Mutations in a minibinder against a DUF4286 protein

A phenylalanine on a β-strand, with a methionine and an arginine close by, marks the modelled binding site on the DUF4286 domain-containing protein from Cytophagales. All structures and binding outcomes here are computational estimates, and none has been measured.

Target sequence: MVVYNVTMNVDSGIEKDWFQWMKDIHIKNVIETGYFVDCKVFQLISDEPQGTTYAFQYFADAYEDVLKYQEEHGARLQMEVVSRYGDKVMSFRTMLEQVHQHIG

Starting minibinder, 83 residues: DEFLKSILNIDYFEFFSKIKTEKDLEEAFEEAVELFIEALEEILEDEELSEKEKRRLIAQLILNFMDGFSSFLVFRRRIREAQ

Here is the predicted structure of the unmutated complex.
Amino acid sequence: MVVYNVTMNVDSGIEKDWFQWMKDIHIKNVIETGYFVDCKVFQLISDEPQGTTYAFQYFADAYEDVLKYQEEHGARLQMEVVSRYGDKVMSFRTMLEQVHQHIG
Amino acid sequence: DEFLKSILNIDYFEFFSKIKTEKDLEEAFEEAVELFIEALEEILEDEELSEKEKRRLIAQLILNFMDGFSSFLVFRRRIREAQ
Repeated sequence: MVVYNVTMNVDSGIEKDWFQWMKDIHIKNVIETGYFVDCKVFQLISDEPQGTTYAFQYFADAYEDVLKYQEEHGARLQMEVVSRYGDKVMSFRTMLEQVHQHIG
Repeated sequence: DEFLKSILNIDYFEFFSKIKTEKDLEEAFEEAVELFIEALEEILEDEELSEKEKRRLIAQLILNFMDGFSSFLVFRRRIREAQ
């Protein structure tokens, strides 16, 4: 199990519109590529002065799925956010590989 | 300007995905570090930018570079595993 983690810092003035659009449109577009089985969204617990930070965690079966996603769709889907919100949304991406699961 | 905009928006994943050897990938990453330093200096020296604008551009530069470093590590693993 691999997590394609997209961290986004969002300007407060567009946050409500952006989050609704993410839920209604963008996350669905990412999932519809077929490379991810799930997306979990988390908000950073902090007192940040520069807006609010969210983590969009897209779950894939293997890291090769994330590489293919990035090769085939990555630029297009990143541009989807950039063309709509410009520099009011700043983001970066990391890949996390599950190395253990403890079920209690 | 146009140089700064290009550096702030480099698609490091696409760029590094085309590199076939670990040596070339390491050289490309060293060039990315040099570009980062040059862009940072340009932002800091720009007298037409307010302090708020400089901070915003520096944050954007850092986040783009973090994408680059993450991509570098992913493709370095891929190259090593392809042996």

The binder meets the target mainly through its fourth helix. Binder L63, M66 and D67 lie against target F92, while binder R56, D67 and R77 form salt bridges with target D87, R93 and E97, respectively. Binder F13 and F75 rest on L67 in a target helix. This sequence is the first working design, and each variant is compared with the working design from which it is made.

1. The first variant changes R to H at position 56, M to W at 66 and D to F at 67, all in helix 4, and is expected to hurt. It cannot be placed reliably on the target. Removing the partners of target D87 and R93 may be responsible, as may crowding at target F92, but the effects cannot be separated.

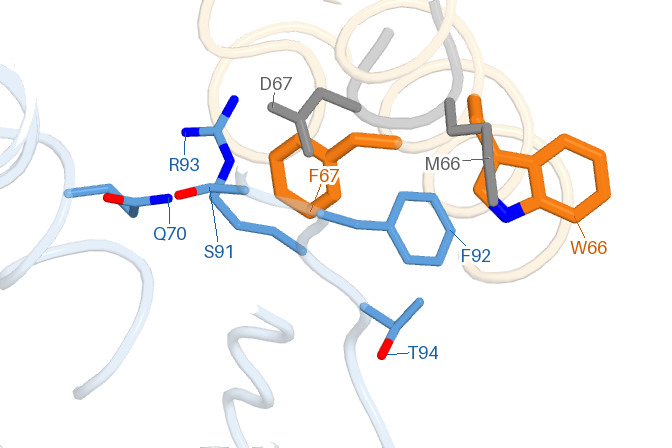
D to F at position 67 and M to W at 66 near target F92 and R93, with old side chains gray, new ones orange and target residues blue. Here and below, any dashes link polar atoms that lie close in one sampled model; the description keeps to bonds found in a majority of the models.

2. Together, F to Y at position 13, F to P at 75 and R to Y at 77 are expected to hurt greatly. The original residues reach target L67, Q70 and E97, whereas the variant has no dependable binding geometry. Proline could distort helix 4 and tyrosine cannot replace arginine's charge, though no single cause is established.

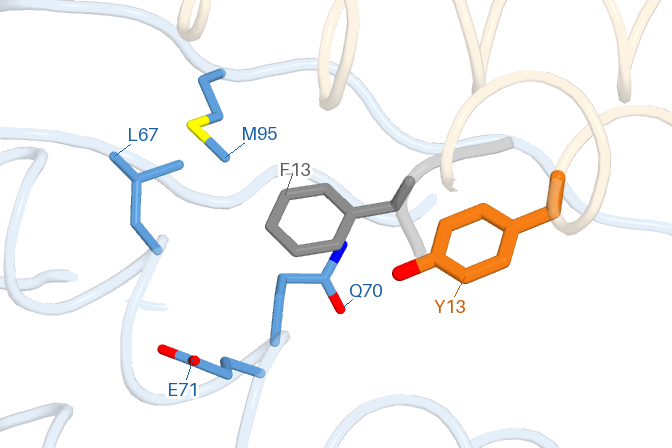
F to Y at position 13, overlaid on the earlier design's pose, with target L67, Q70, E71 and M95.

3. Changing Q to K at position 60, in helix 4, is expected to help. Glutamine only grazes target M90, whereas lysine lies against both M90 and D87, plausibly because its long chain and positive tip suit a nonpolar residue beside an acid. Binder D11 also gains a salt bridge to target R93, and binder F13 meets the same arginine. K60 enters the working design.

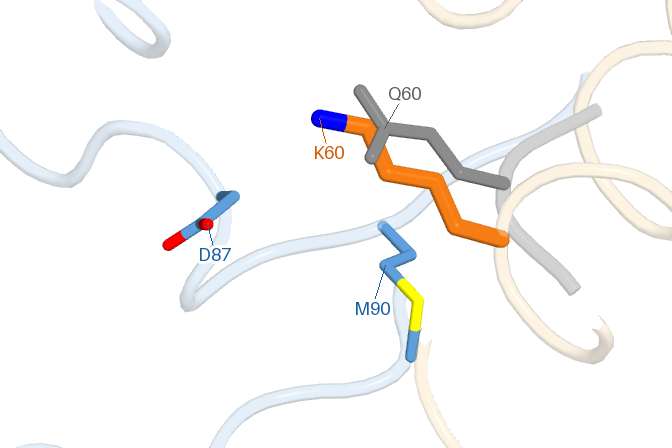
Q to K at position 60, with target D87 and M90.

4. A variant with I to L at position 7, D to N at 11 and A to S at 39 is expected to hurt. Positions 7 and 39 make no lasting target contact. In a binder loop, the neutral N11 gives up the salt bridge to target R93 and only brushes target A75, while binder F13 also leaves R93. The lost charge is a likely cause, although it is not isolated.

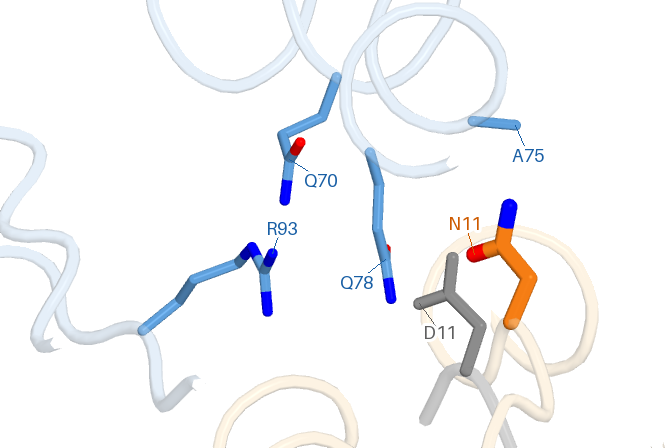
D to N at position 11, with target Q70, A75, Q78 and R93.

5. Combining F to E at position 3, A to V at 59 and M to I at 66 is expected to make little difference. Position 3 stays off the interface, position 59 still skims target M90, and isoleucine takes methionine's place on target F92. Binder K60 gains a salt bridge to target D87 without evident net benefit, and the mutations are not kept.

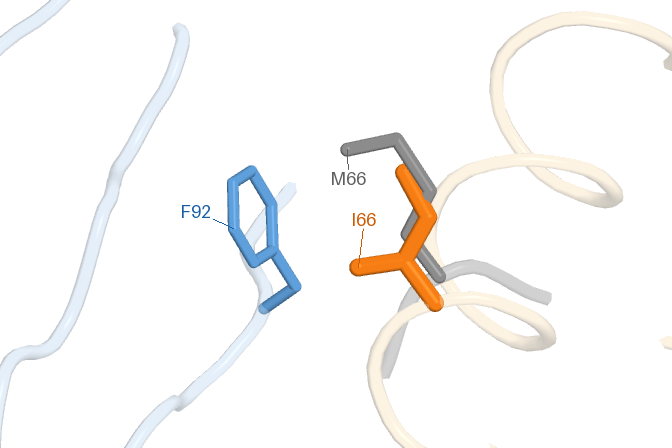
M to I at position 66, with target F92.

6. Changing F to E at position 15, in helix 2, is expected to be neutral. Neither side chain engages the target consistently. Neighbouring binder E14 gains a hydrogen bond to target Q70, apparently of little value, and the working design stands.

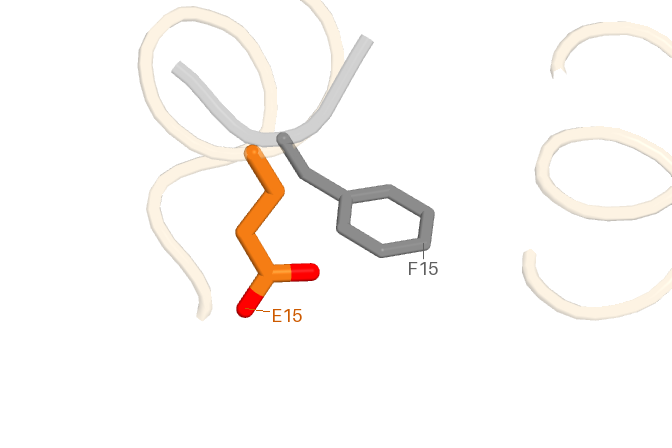
F to E at position 15, with no target residue near enough to draw.

7. The mutations E to L at position 14, M to Q at 66 and F to Y at 75 are together expected to help. In helix 2, leucine settles against target A75, a small nonpolar residue that glutamate hardly reaches. In helix 4, Q66 and Y75 preserve the contacts with target F92 and L67, respectively. The added hydrophobic contact could explain the gain, but credit belongs to the set, and all three join the working design.

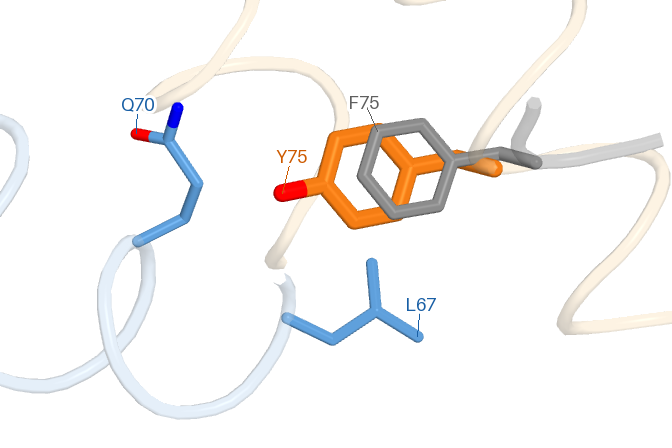
F to Y at position 75, with target L67 and Q70.

8. Reverting K to Q at position 60 is expected to change little. The binder adopts a different pose, however, in which glutamine lies loosely near target Y63, L67 and Q70 instead of D87 and M90. This clouds the comparison with variant 3 and suggests that lysine's advantage depends on context. K60 stays.

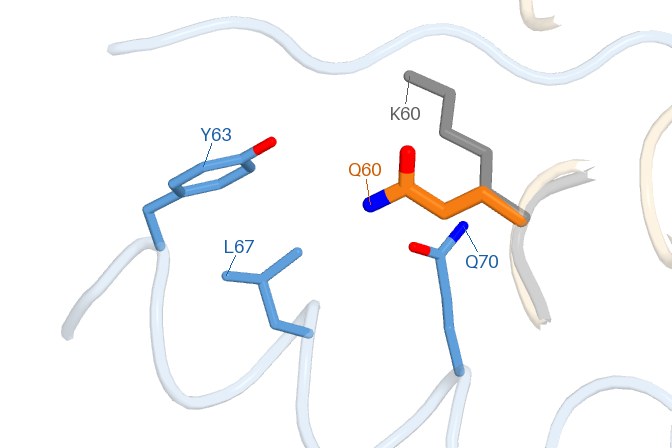
K to Q at position 60, with the old binder overlaid on the new pose beside target Y63, L67 and Q70.

9. Changing D to W at position 11, Q to L at 66 and E to L at 81 is expected to hurt severely. No trustworthy pose emerges. Beforehand, binder D11 pairs with target R93, Q66 rests on target F92, and E81 sits near the like-charged target E64. Loss of the acid at 11 would agree with variant 4, but the other mutations may contribute.

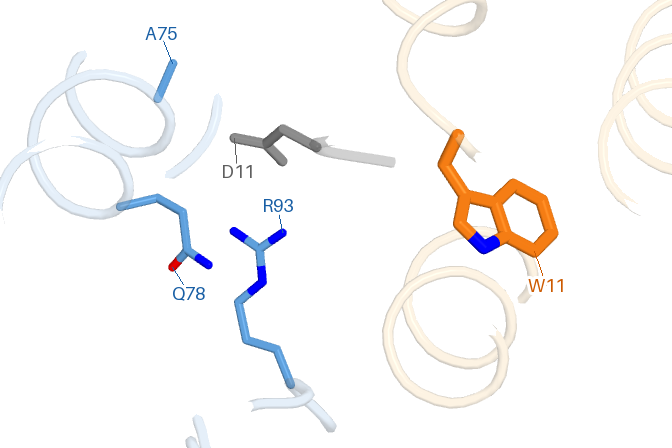
D to W at position 11, overlaid on the earlier design's pose, with target A75, Q78 and R93.

10. Late in helix 4, R to I at position 78 is expected to hurt. Isoleucine touches target Y63 and L67, but a backbone hydrogen bond to Y63 disappears. Farther away, binder R56 loses target D87 and M90, and binder L63 loses target F92. New contacts from binder L8, D11 and F13 apparently do not compensate for this loosening along the strand.

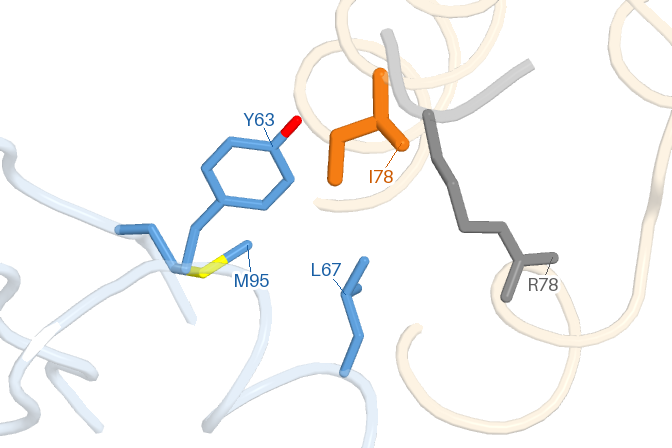
R to I at position 78, with target Y63, L67 and M95.

11. For S to N at position 6, no appreciable effect is expected. Neither polar residue holds a target contact from this site in helix 1, and serine is retained.

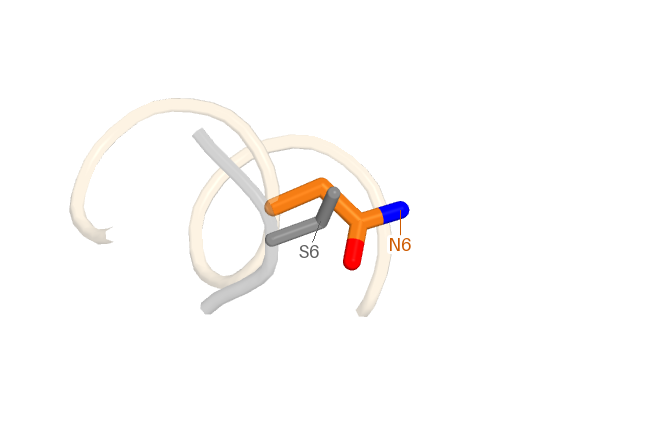
S to N at position 6, with no target residue close enough to show.

12. The mutation S to Y at position 70, in helix 4, is expected to hurt. Serine hydrogen-bonds to the backbone of target R93, whereas tyrosine lies on target T94 and bonds to the backbone of M95. Binder R77 meanwhile loses target Y63 and E97, suggesting that the bulky ring fits at the expense of contacts farther along the helix.

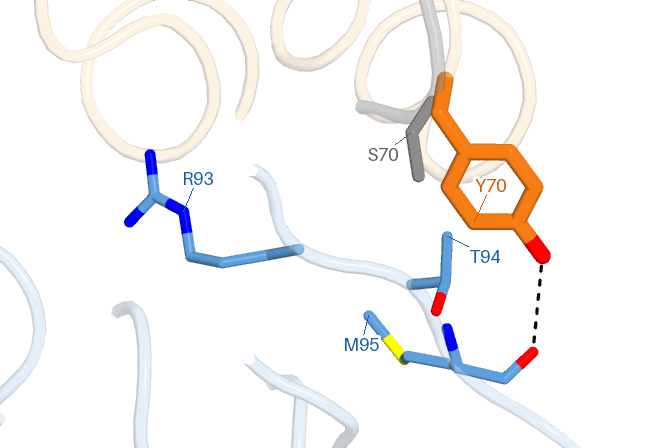
S to Y at position 70, with target R93, T94 and M95.

13. On its own, F to Y at position 13, in helix 2, is expected to hurt. The ring still meets target Q70 and R93 and adds a hydrogen bond to the R93 backbone, while binder R56 loses target M90. The contacts do not clearly explain the result, though burying a hydroxyl may cost more than its bond returns.

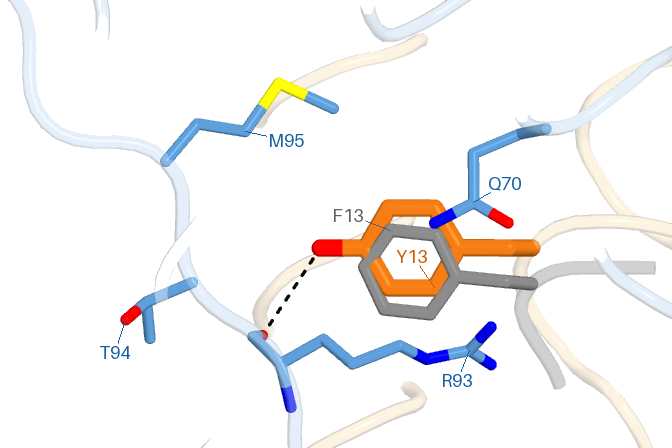
F to Y at position 13, with target Q70, R93, T94 and M95.

14. Shortening Q to N at position 66 is expected neither to help nor to hurt. Both amides contact target F92, as methionine and isoleucine do, so this position seems fairly tolerant. The working design keeps Q66.

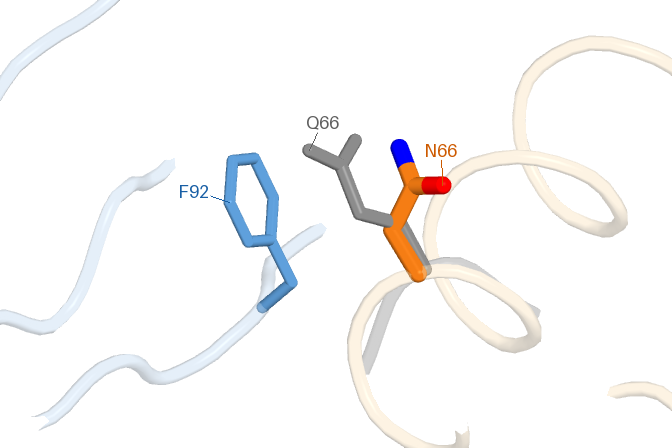
Q to N at position 66, with target F92.

15. Changing R to I at position 77, in helix 4, is expected to hurt. Arginine lies against target Y63 and forms a salt bridge with target E97. Isoleucine loses the bridge and scarcely reaches Y63, so both length and charge probably matter.

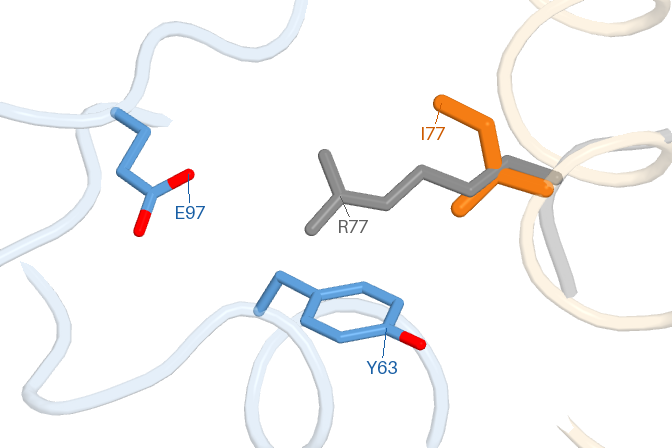
R to I at position 77, with target Y63 and E97.

16. In the same helix, Y to N at position 75 is expected to hurt. Tyrosine rests on target L67, but the small, polar asparagine finds no stable partner. The leucine appears to need a broad nonpolar surface opposite it.

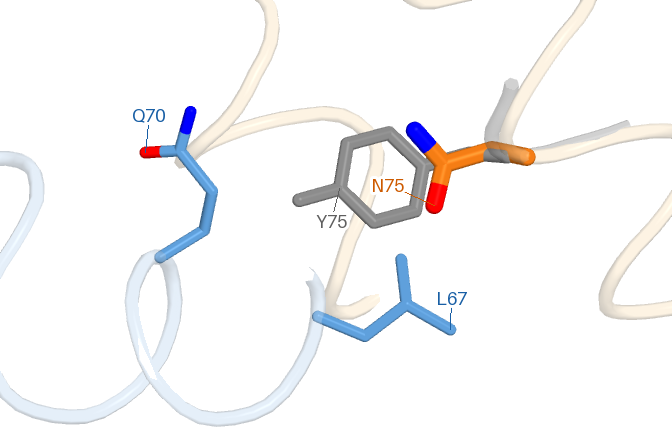
Y to N at position 75, with target L67 and Q70.

17. The mutation Y to R at position 75 is expected to hurt greatly. Arginine also fails to hold target L67, so length alone seems no substitute for a ring. Nearby, binder R77 leaves target Y63 and binder R78 shifts from L67 to Y63. This disturbance may explain the larger penalty, despite new contacts from binder L14 and V74.

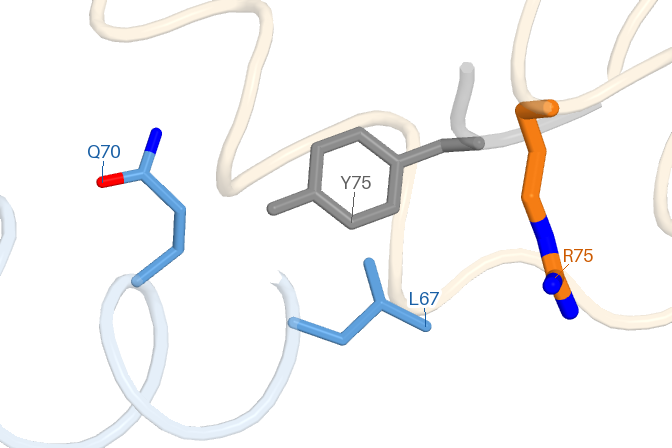
Y to R at position 75, with target L67 and Q70.

18. A variant carrying N to V at position 9, R to K at 77 and R to D at 78 is expected to hurt severely. Its placement on the target is uncertain. Binder position 9 starts outside the interface, whereas the arginines between them engage target Y63, L67 and E97. Their replacement is the likelier cause, particularly the charge reversal near an acidic part of the target, but no mutation is isolated.

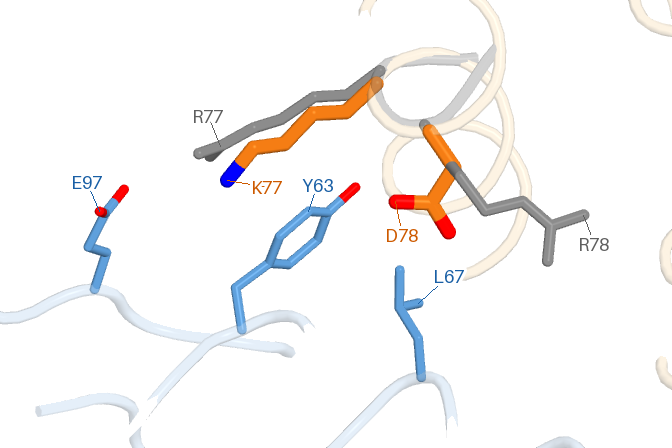
R to D at position 78 and R to K at 77, overlaid on the earlier design's pose, with target Y63, L67 and E97.

19. Changing L to F at position 63, in helix 4, is expected to help greatly. Leucine contacts target M90 and F92, and phenylalanine keeps both while extending to target N9 and S91. Binder R56 also gains a hydrogen bond to target N9. The larger, flat ring probably covers the strand surface more completely, and F63 enters the working design.

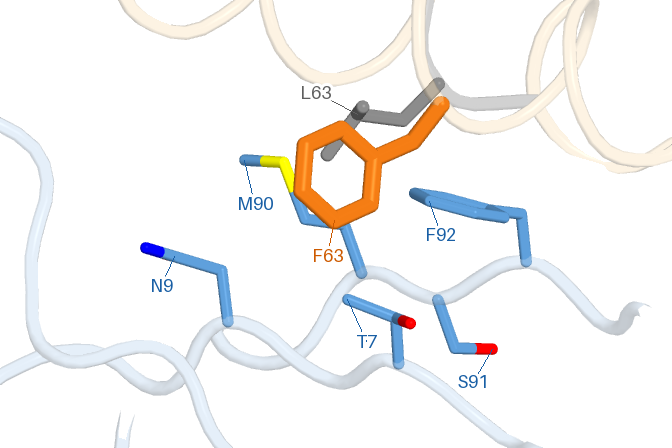
L to F at position 63, with target T7, N9, M90, S91 and F92.

Variant 19 is the best design overall, with a confidently modelled interface and predicted binding far better than the start. It carries E to L at position 14, Q to K at 60, L to F at 63, M to Q at 66 and F to Y at 75.

Final sequence: DEFLKSILNIDYFLFFSKIKTEKDLEEAFEEAVELFIEALEEILEDEELSEKEKRRLIAKLIFNFQDGFSSFLVYRRRIREAQ

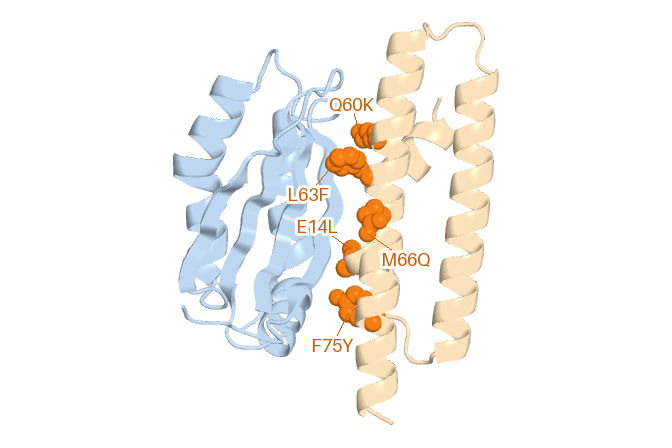
The whole final complex, with the target pale blue, the binder pale orange and side chains that differ from the start as orange spheres.

Against this target, the predictions favor a helix laid along the strand bearing M90, F92 and R93. The clearest preference is for phenylalanine at binder position 63, over target M90 and F92. They also favor an aromatic ring at 75 against target L67, a small polar residue at 70 beside the target backbone, and phenylalanine over tyrosine at 13. Leucine at 14 is supported only as part of a set, while 66 accepts several medium-sized side chains.

Around these contacts, the favored designs pair opposite charges: binder D11 and D67 with target R93, binder R77 with target E97 and, less certainly, binder K60 with target D87. They also keep arginine at binder positions 56 and 78. The predictions argue against removing these charges, adding bulk at 70 or replacing the ring at 75 with a nonaromatic polar side chain, and they suggest that a new contact is of little use when it displaces established ones.